# Variants of a minibinder against the PRD domain protein EF_0829/AHA_3910

The target is the bacterial PRD domain protein EF_0829/AHA_3910.

Target sequence: MQLEDRLMILKEAGQIDEEVFTNVNKIIFMMKEEYNIELTEENGAMLVTHLSIALQRIKKGEIINQLDKEIFSQVKDNKFYKISEDIVNNIENLINVLIPFNEKVYIVMHLCALLEK

Starting binder sequence: QFNREELREKFREAVRDPRRPGLPIQLAALYGIFYGEEAIEELARDAIDVGDDDAIERMERFVRELEEGKLKYDDLFEIFGLMLLEAIRRRRQ

A model of the two together, with the target as the first chain:
Amino acid sequence: MQLEDRLMILKEAGQIDEEVFTNVNKIIFMMKEEYNIELTEENGAMLVTHLSIALQRIKKGEIINQLDKEIFSQVKDNKFYKISEDIVNNIENLINVLIPFNEKVYIVMHLCALLEK
Amino acid sequence: QFNREELREKFREAVRDPRRPGLPIQLAALYGIFYGEEAIEELARDAIDVGDDDAIERMERFVRELEEGKLKYDDLFEIFGLMLLEAIRRRRQ
């Protein structure tokens, strides 16, 4: 399965709408163009699925619980935390969506895991 | 940078702490995101080694509340929580 197929499945299943589908594709493109990170099904399936679901959740105004303080501390200590935080800021600017802090932390966690590979 | 063994130690401590029933599940999700879903088998062994029946039941109750929508966390907590519980069940047979 390709990442493109994954996004199509999420859209056809009604998990994301057309706007979120388009925005995630923009993010995949930005990751390659600005960070030289080519997302594939092997390295990016979790990140892309998470981004898709999170962006749809944000659009619906749904709120999730904070990551436990001890877990957040582990994420903040990761050597890729700063660049992952910058990537999330660039995502907000790219798609013109304000991402709540609780959602940012999960996205940063996924980015840290991606960058460690 | 994460130390894999340090995360396992934190997981073992969390399993034994009745005040924080969701923490083992959050640690499992972190571990699975960084080390892959096959790594969850390591945590299942840890949970059985250090947890009693009450500790396992607390984790089961937390995941059930996620499935029922009573707790609002990231979807991966439910996914990795279910993986962990399934691995525990297989080993307890």

All structures and effects on binding described here are computed, and none is measured.

## 1. Q26->H and F34->W

Two swaps in binder helix 2, Q26->H and F34->W, leave predicted affinity about level with the starting design, which remains the reference. Histidine keeps glutamine's hydrogen bond to the backbone of target D68 and its contact with I71. Tryptophan still meets target A113, but trades contact with C112 and E116 for a hydrogen bond to the M109 backbone. Gains and losses may roughly cancel.

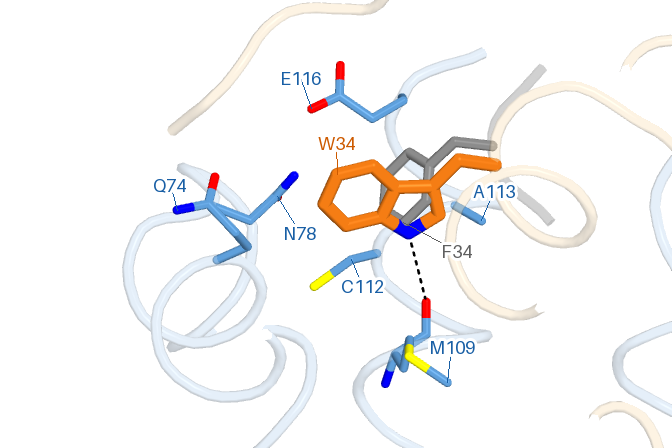
F34->W, with the old side chain in gray, the new one in orange, and target residues including M109, C112, A113 and E116 in blue. These views use one predicted model apiece and draw its polar contacts as dashes; the discussion ignores those that don't recur across predictions.

## 2. F34->H

With F34->H alone, predicted affinity is essentially unchanged, and the swap is not kept. The smaller, more polar ring stays against target A113, leaves C112 and forms a hydrogen bond to E116. That bond plausibly compensates for the lost nonpolar contact.

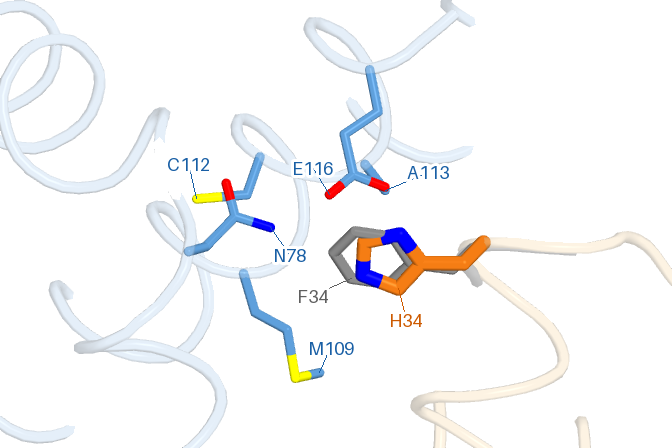
F34->H beside target C112, A113 and E116.

## 3. L76->E

The swap L76->E, in binder helix 5, gives higher predicted affinity and becomes the reference. Leucine rests against target H110, whereas glutamate reaches both H110 and M46. Its methylene groups can supply nonpolar contact while its carboxylate may suit the neighbouring histidine, although the contacts do not establish that charge is responsible.

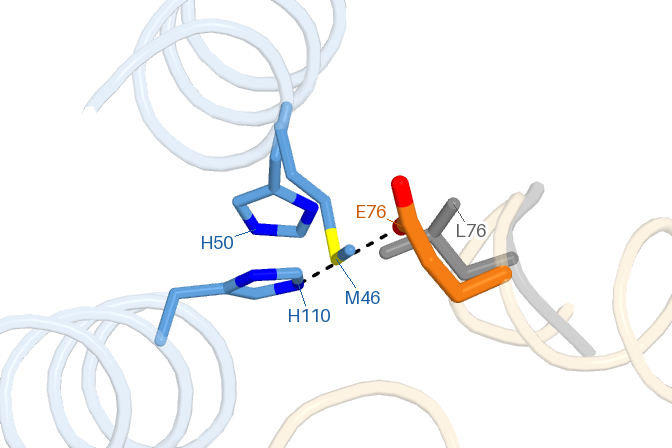
L76->E with target M46, H50 and H110.

## 4. I33->F and F34->Q

Combining I33->F and F34->Q in helix 2 makes predicted affinity much lower, and both are discarded. The new F33 retains isoleucine's contacts with target M46, M109 and H110 and adds A113. Binder Q34 gives up the target's C112, A113 and E116 and only grazes K117. Crowding at position 33 or loss of the ring at 34 could be responsible, and this trial cannot separate them.

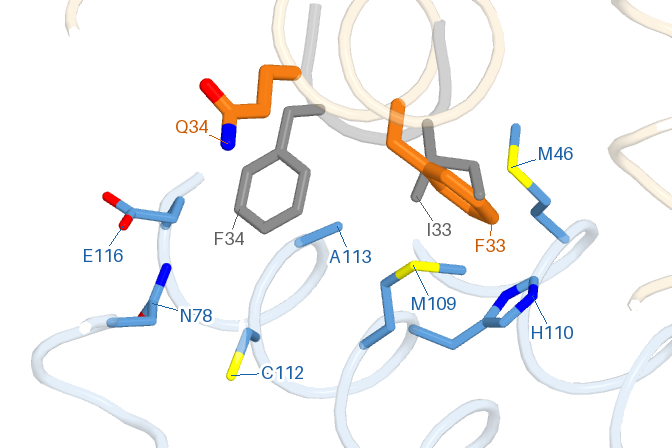
I33->F and F34->Q among target M46, M109, H110, C112, A113 and E116.

## 5. D74->R

After D74->R, in the binder loop before helix 5, predicted affinity is far lower, so the reference stands. Aspartate forms hydrogen bonds to target H50 and H110 and touches Y106. Arginine loses those bonds and brings its positive charge close to target R57. It gains a salt bridge to target E103 and contact with I64, but repulsion and added bulk probably outweigh these.

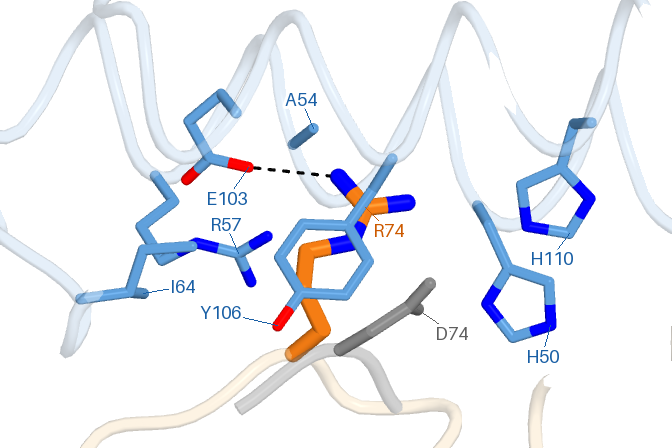
D74->R with target H50, R57, I64, E103, Y106 and H110.

## 6. L23->M and D74->R

Pairing L23->M in helix 2 with D74->R yields lower predicted affinity than the reference, and neither is retained. Arginine again sits near target R57 and lacks aspartate's bonds to the histidines. Methionine keeps leucine's contact with target I71 and extends to D68. The loss is milder than with D74->R alone, suggesting that methionine offsets some of it in this background.

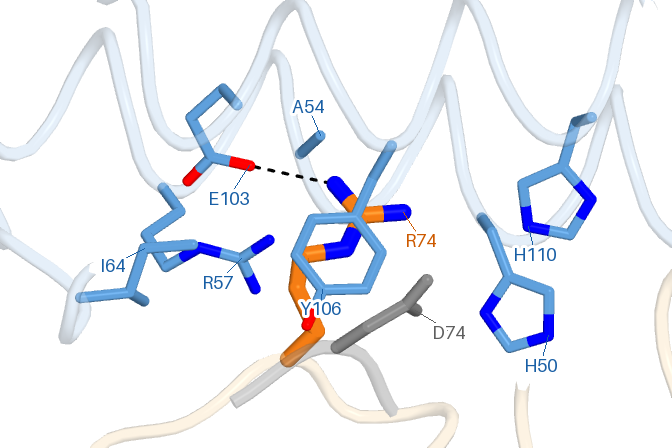
D74->R near target H50, R57, E103 and Y106.

## 7. E76->I

The helix 5 swap E76->I makes little difference to predicted affinity, and glutamate stays. Isoleucine leaves target M46 and H110 for Y106. Nearby, binder D74 exchanges its hydrogen bond to target H110 for a salt bridge with R57, while approaching the like charge of E103. Since a nonpolar residue does about as well, position 76 does not appear to require a charge.

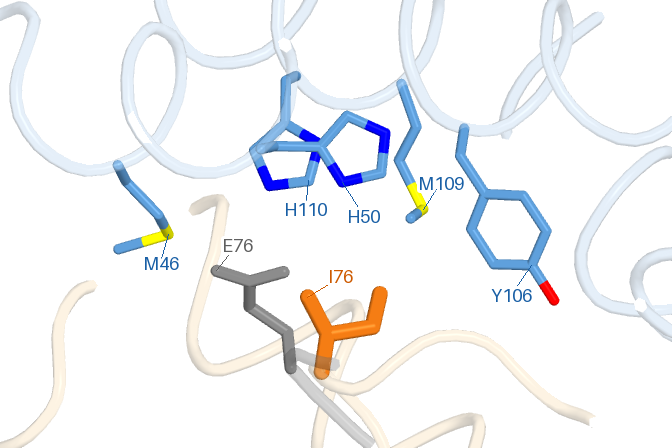
E76->I alongside target M46, Y106 and H110.

## 8. L23->Y

Predicted affinity holds steady with L23->Y, which is not carried forward. Leucine touches target I71, while tyrosine also lies against D68 and E70 and forms a hydrogen bond to E70. The wider contact brings no evident benefit, perhaps because bonding to a carboxylate means displacing water that already serves it well.

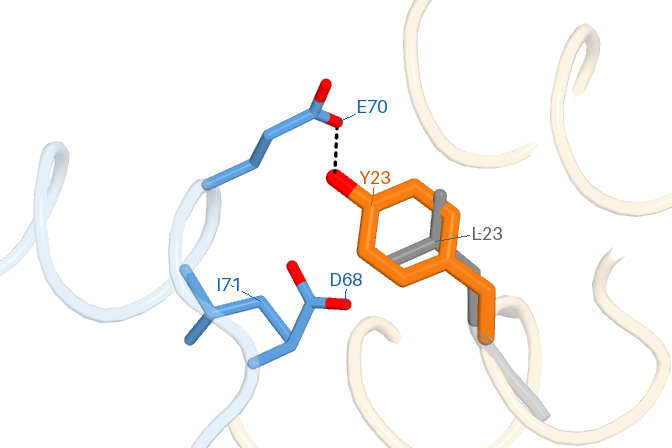
L23->Y next to target D68, E70 and I71.

## 9. F2->L and I33->F

Together, F2->L near the binder's N terminus and I33->F give much lower predicted affinity and are rejected. Leucine preserves the contact with target Q74. The ring at position 33 again adds target A113, while binder F80 loses contact with target M46. Both variants containing I33->F fare poorly, which casts suspicion on the ring's bulk, though neither isolates it.

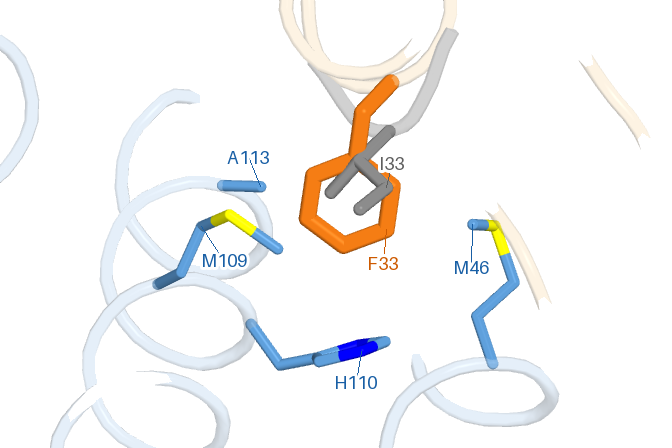
I33->F with target M46, M109, H110 and A113.

## 10. Q26->W

With Q26->W in helix 2, predicted affinity is far lower, and the reference keeps glutamine. Tryptophan lies against target L67, D68 and I71, but lacks glutamine's hydrogen bond to the D68 backbone. Histidine preserves that bond in trial 1 and is tolerated there, so this site seems to favor a moderately sized polar side chain that can satisfy the target backbone.

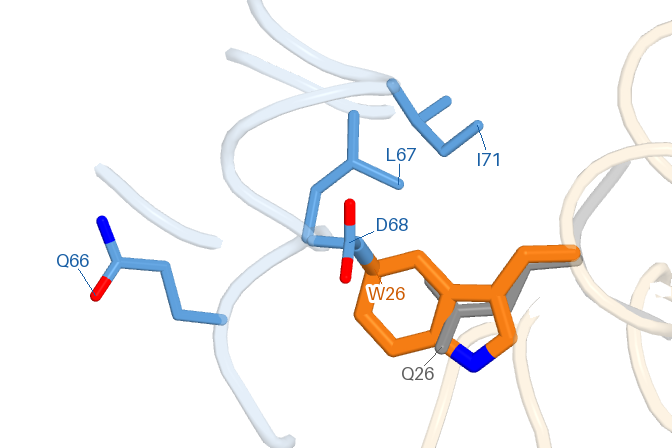
Q26->W beside target Q66, L67, D68 and I71.

## 11. F2->L and F34->Q

The pair F2->L and F34->Q has lower predicted affinity and is set aside. Binder L2 still touches target Q74 and adds a hydrogen bond to it through its own backbone. Glutamine reaches target A113 and E116 but misses C112, and binder I33 loses target M109. Given that tryptophan and histidine are tolerated at 34, losing the ring is a plausible cause, but F2->L may contribute.

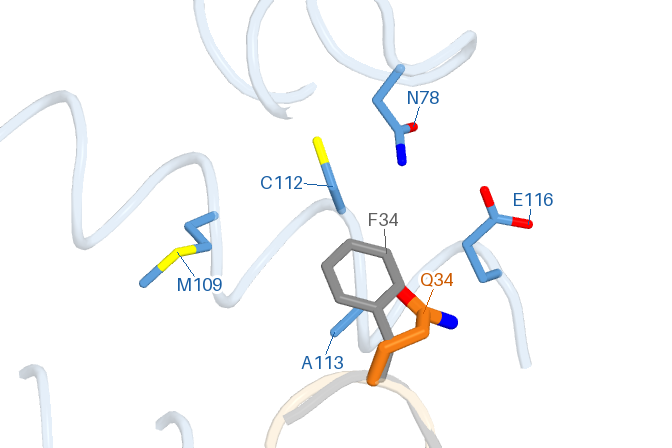
F34->Q near target M109, C112, A113 and E116.

## 12. L7->A and F77->W

Introducing L7->A in helix 1 and F77->W in helix 5 leaves predicted affinity about the same, and the reference is unchanged. Alanine gives up leucine's contact with target Q74. Tryptophan keeps phenylalanine's partners, target L67 and Y106, and also reaches I71 and M109. The swaps may each be neutral, or their effects may cancel.

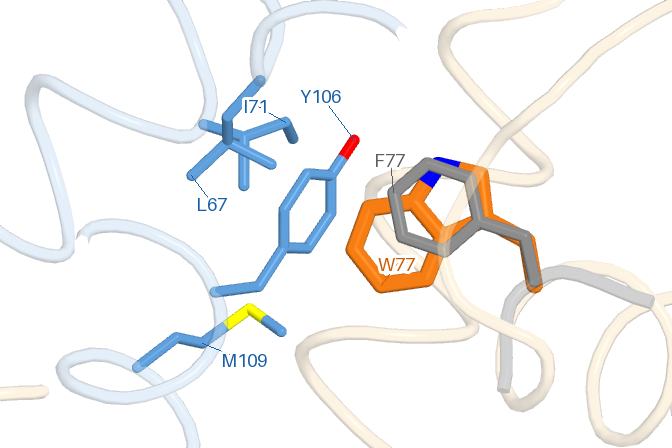
F77->W among target L67, I71, Y106 and M109.

## 13. D74->A

Predicted affinity is higher with the loop swap D74->A, which joins L76->E in the reference. Alanine keeps contact with target Y106 but cannot make aspartate's hydrogen bonds to H50 and H110. Binder E76 now bonds to target H50 and leaves M46. One interpretation is that the two acidic binder residues compete for the same histidines, so removing one eases repulsion and the cost of burying charge.

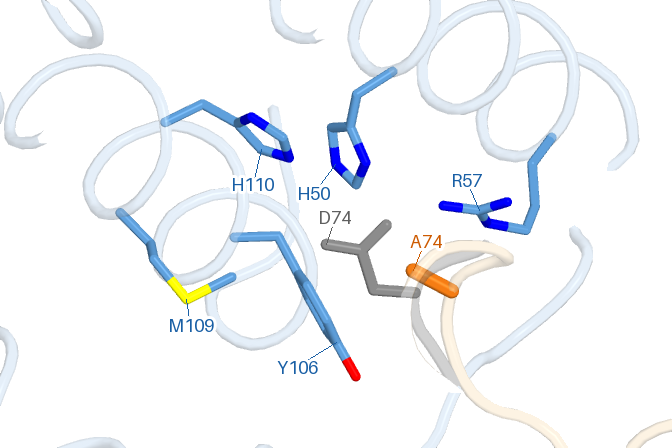
D74->A with target H50, R57, Y106 and H110.

## 14. Q1->M and F77->L

With Q1->M at the N terminus and F77->L in helix 5, predicted affinity is much higher, and both enter the reference. Binder residue 1 stays peripheral, brushing target D77 instead of K79. Leucine meets the same target residues as phenylalanine, L67 and Y106. Among other shifts, binder F2 gains target N78 and binder Q26 gains target L67. A smaller residue at 77 may let the surfaces settle together, but neither swap is isolated, and the contacts do not explain so large a gain.

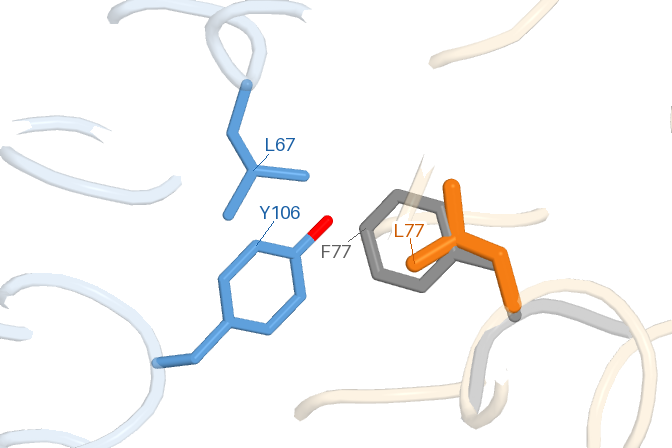
F77->L beside target L67 and Y106.

## 15. Y73->I

The loop swap Y73->I results in much lower predicted affinity and is dropped. Tyrosine lies against target N65 and L67, whereas isoleucine only skims I64, N65 and Y106. The backbone of binder A74 also loses its hydrogen bond to target Y106. The long aromatic side chain probably both covers the target loop and helps position its own neighbours.

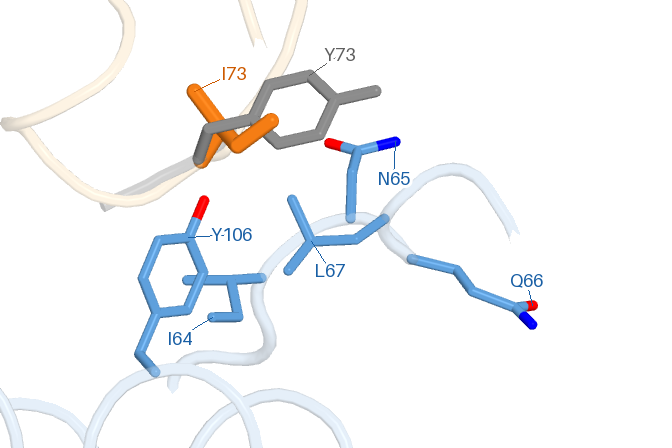
Y73->I with target I64, N65, L67 and Y106.

## 16. I33->Y

On its own, I33->Y makes predicted affinity far lower, so isoleucine remains. Tyrosine retains target M109 and H110, adds M46 and forms a hydrogen bond to H110. However, binder L77 loses target Y106, and binder F34 loses target N78. Taken with the I33->F variants, this suggests that an aromatic ring is too bulky here and disturbs the fit elsewhere.

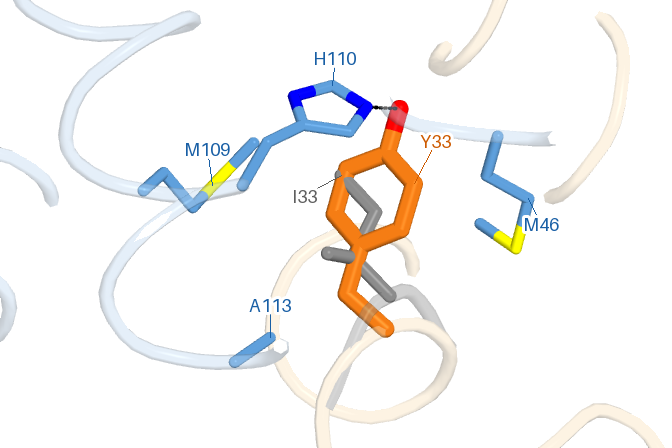
I33->Y among target M46, M109, H110 and A113.

## 17. A74->G

Predicted affinity barely moves with A74->G, and the reference keeps alanine. Glycine loses the nonpolar contact with target Y106 but still reaches it with a backbone hydrogen bond. The methyl group thus seems dispensable, consistent with the gain in trial 13 coming from removal of aspartate.

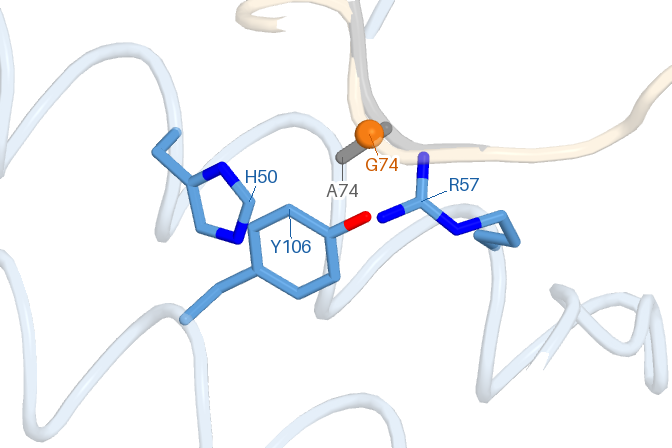
A74->G near target H50, R57 and Y106.

## 18. K72->F

In the same binder loop, K72->F gives comparable predicted affinity and is not adopted. Lysine and phenylalanine both form a hydrogen bond from their main chain to that of target N65. This interaction involves neither side chain, which probably explains why such different residues perform alike.

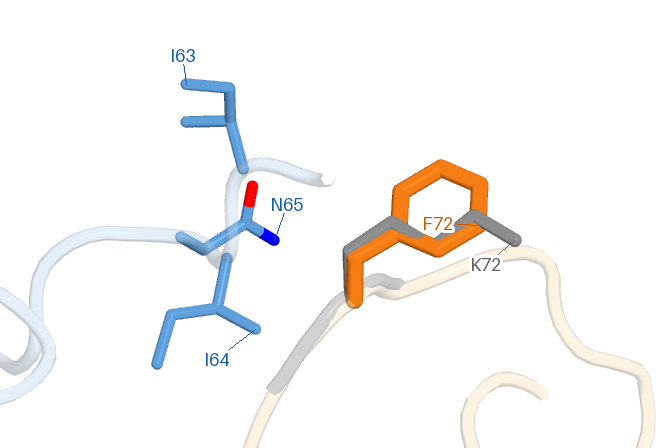
K72->F alongside target I63, I64 and N65.

## 19. L30->F

The helix 2 swap L30->F has no appreciable effect on predicted affinity, and leucine stays. Phenylalanine keeps target Q74 and M109 and extends to I71 and V75. Elsewhere, binder L7 loses target Q74 and binder K10 loses target E70, so the larger ring may simply redistribute contact.

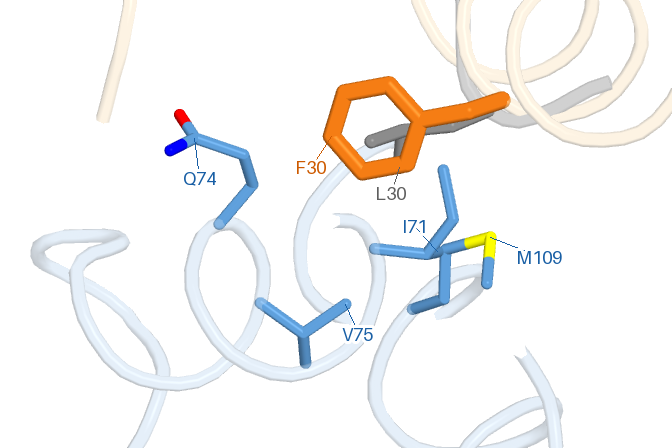
L30->F with target I71, Q74, V75 and M109.

## The best design and what the target favors

The best design is the reference set in trial 14, carrying Q1->M, D74->A, L76->E and F77->L. Its predicted affinity is much higher than that of the start, and its interface is modelled with confidence.

Final binder sequence: MFNREELREKFREAVRDPRRPGLPIQLAALYGIFYGEEAIEELARDAIDVGDDDAIERMERFVRELEEGKLKYADELEIFGLMLLEAIRRRRQ

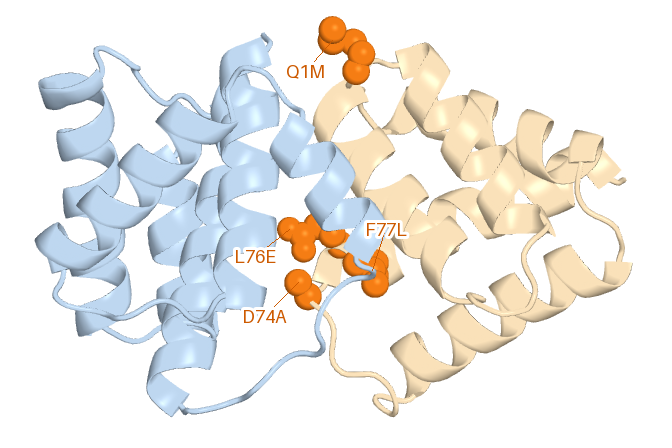
The final complex, with the target in pale blue, the binder in pale orange and side chains that differ from the start as orange spheres.

Binder helix 2 carries much of the modelled interface. L23, L27 and L30 cover the target around I71 and Q74, while binder I33 and F34 meet the target helix bearing M109, H110 and A113. The predictions favor a polar residue at 26 that bonds to the backbone of target D68, a compact aliphatic residue at 33, and probably a ring at 34. Aromatic residues at 23 and 30 add contact without raising predicted affinity.

Binder positions 72 to 77 form the other main contact region. Position 72 acts through its backbone, while the predictions favor tyrosine at 73 against target N65 and L67, and a small, uncharged residue at 74. Glutamate at 76 bonds to target H50 and H110, although isoleucine does about as well in an earlier background. Leucine at 77 suits target L67 and Y106, with its benefit seen only alongside Q1->M.

The changes to avoid, according to the predictions, are tryptophan at binder position 26, aromatic bulk at 33, a short branched replacement for Y73, and arginine at 74, where it approaches target R57.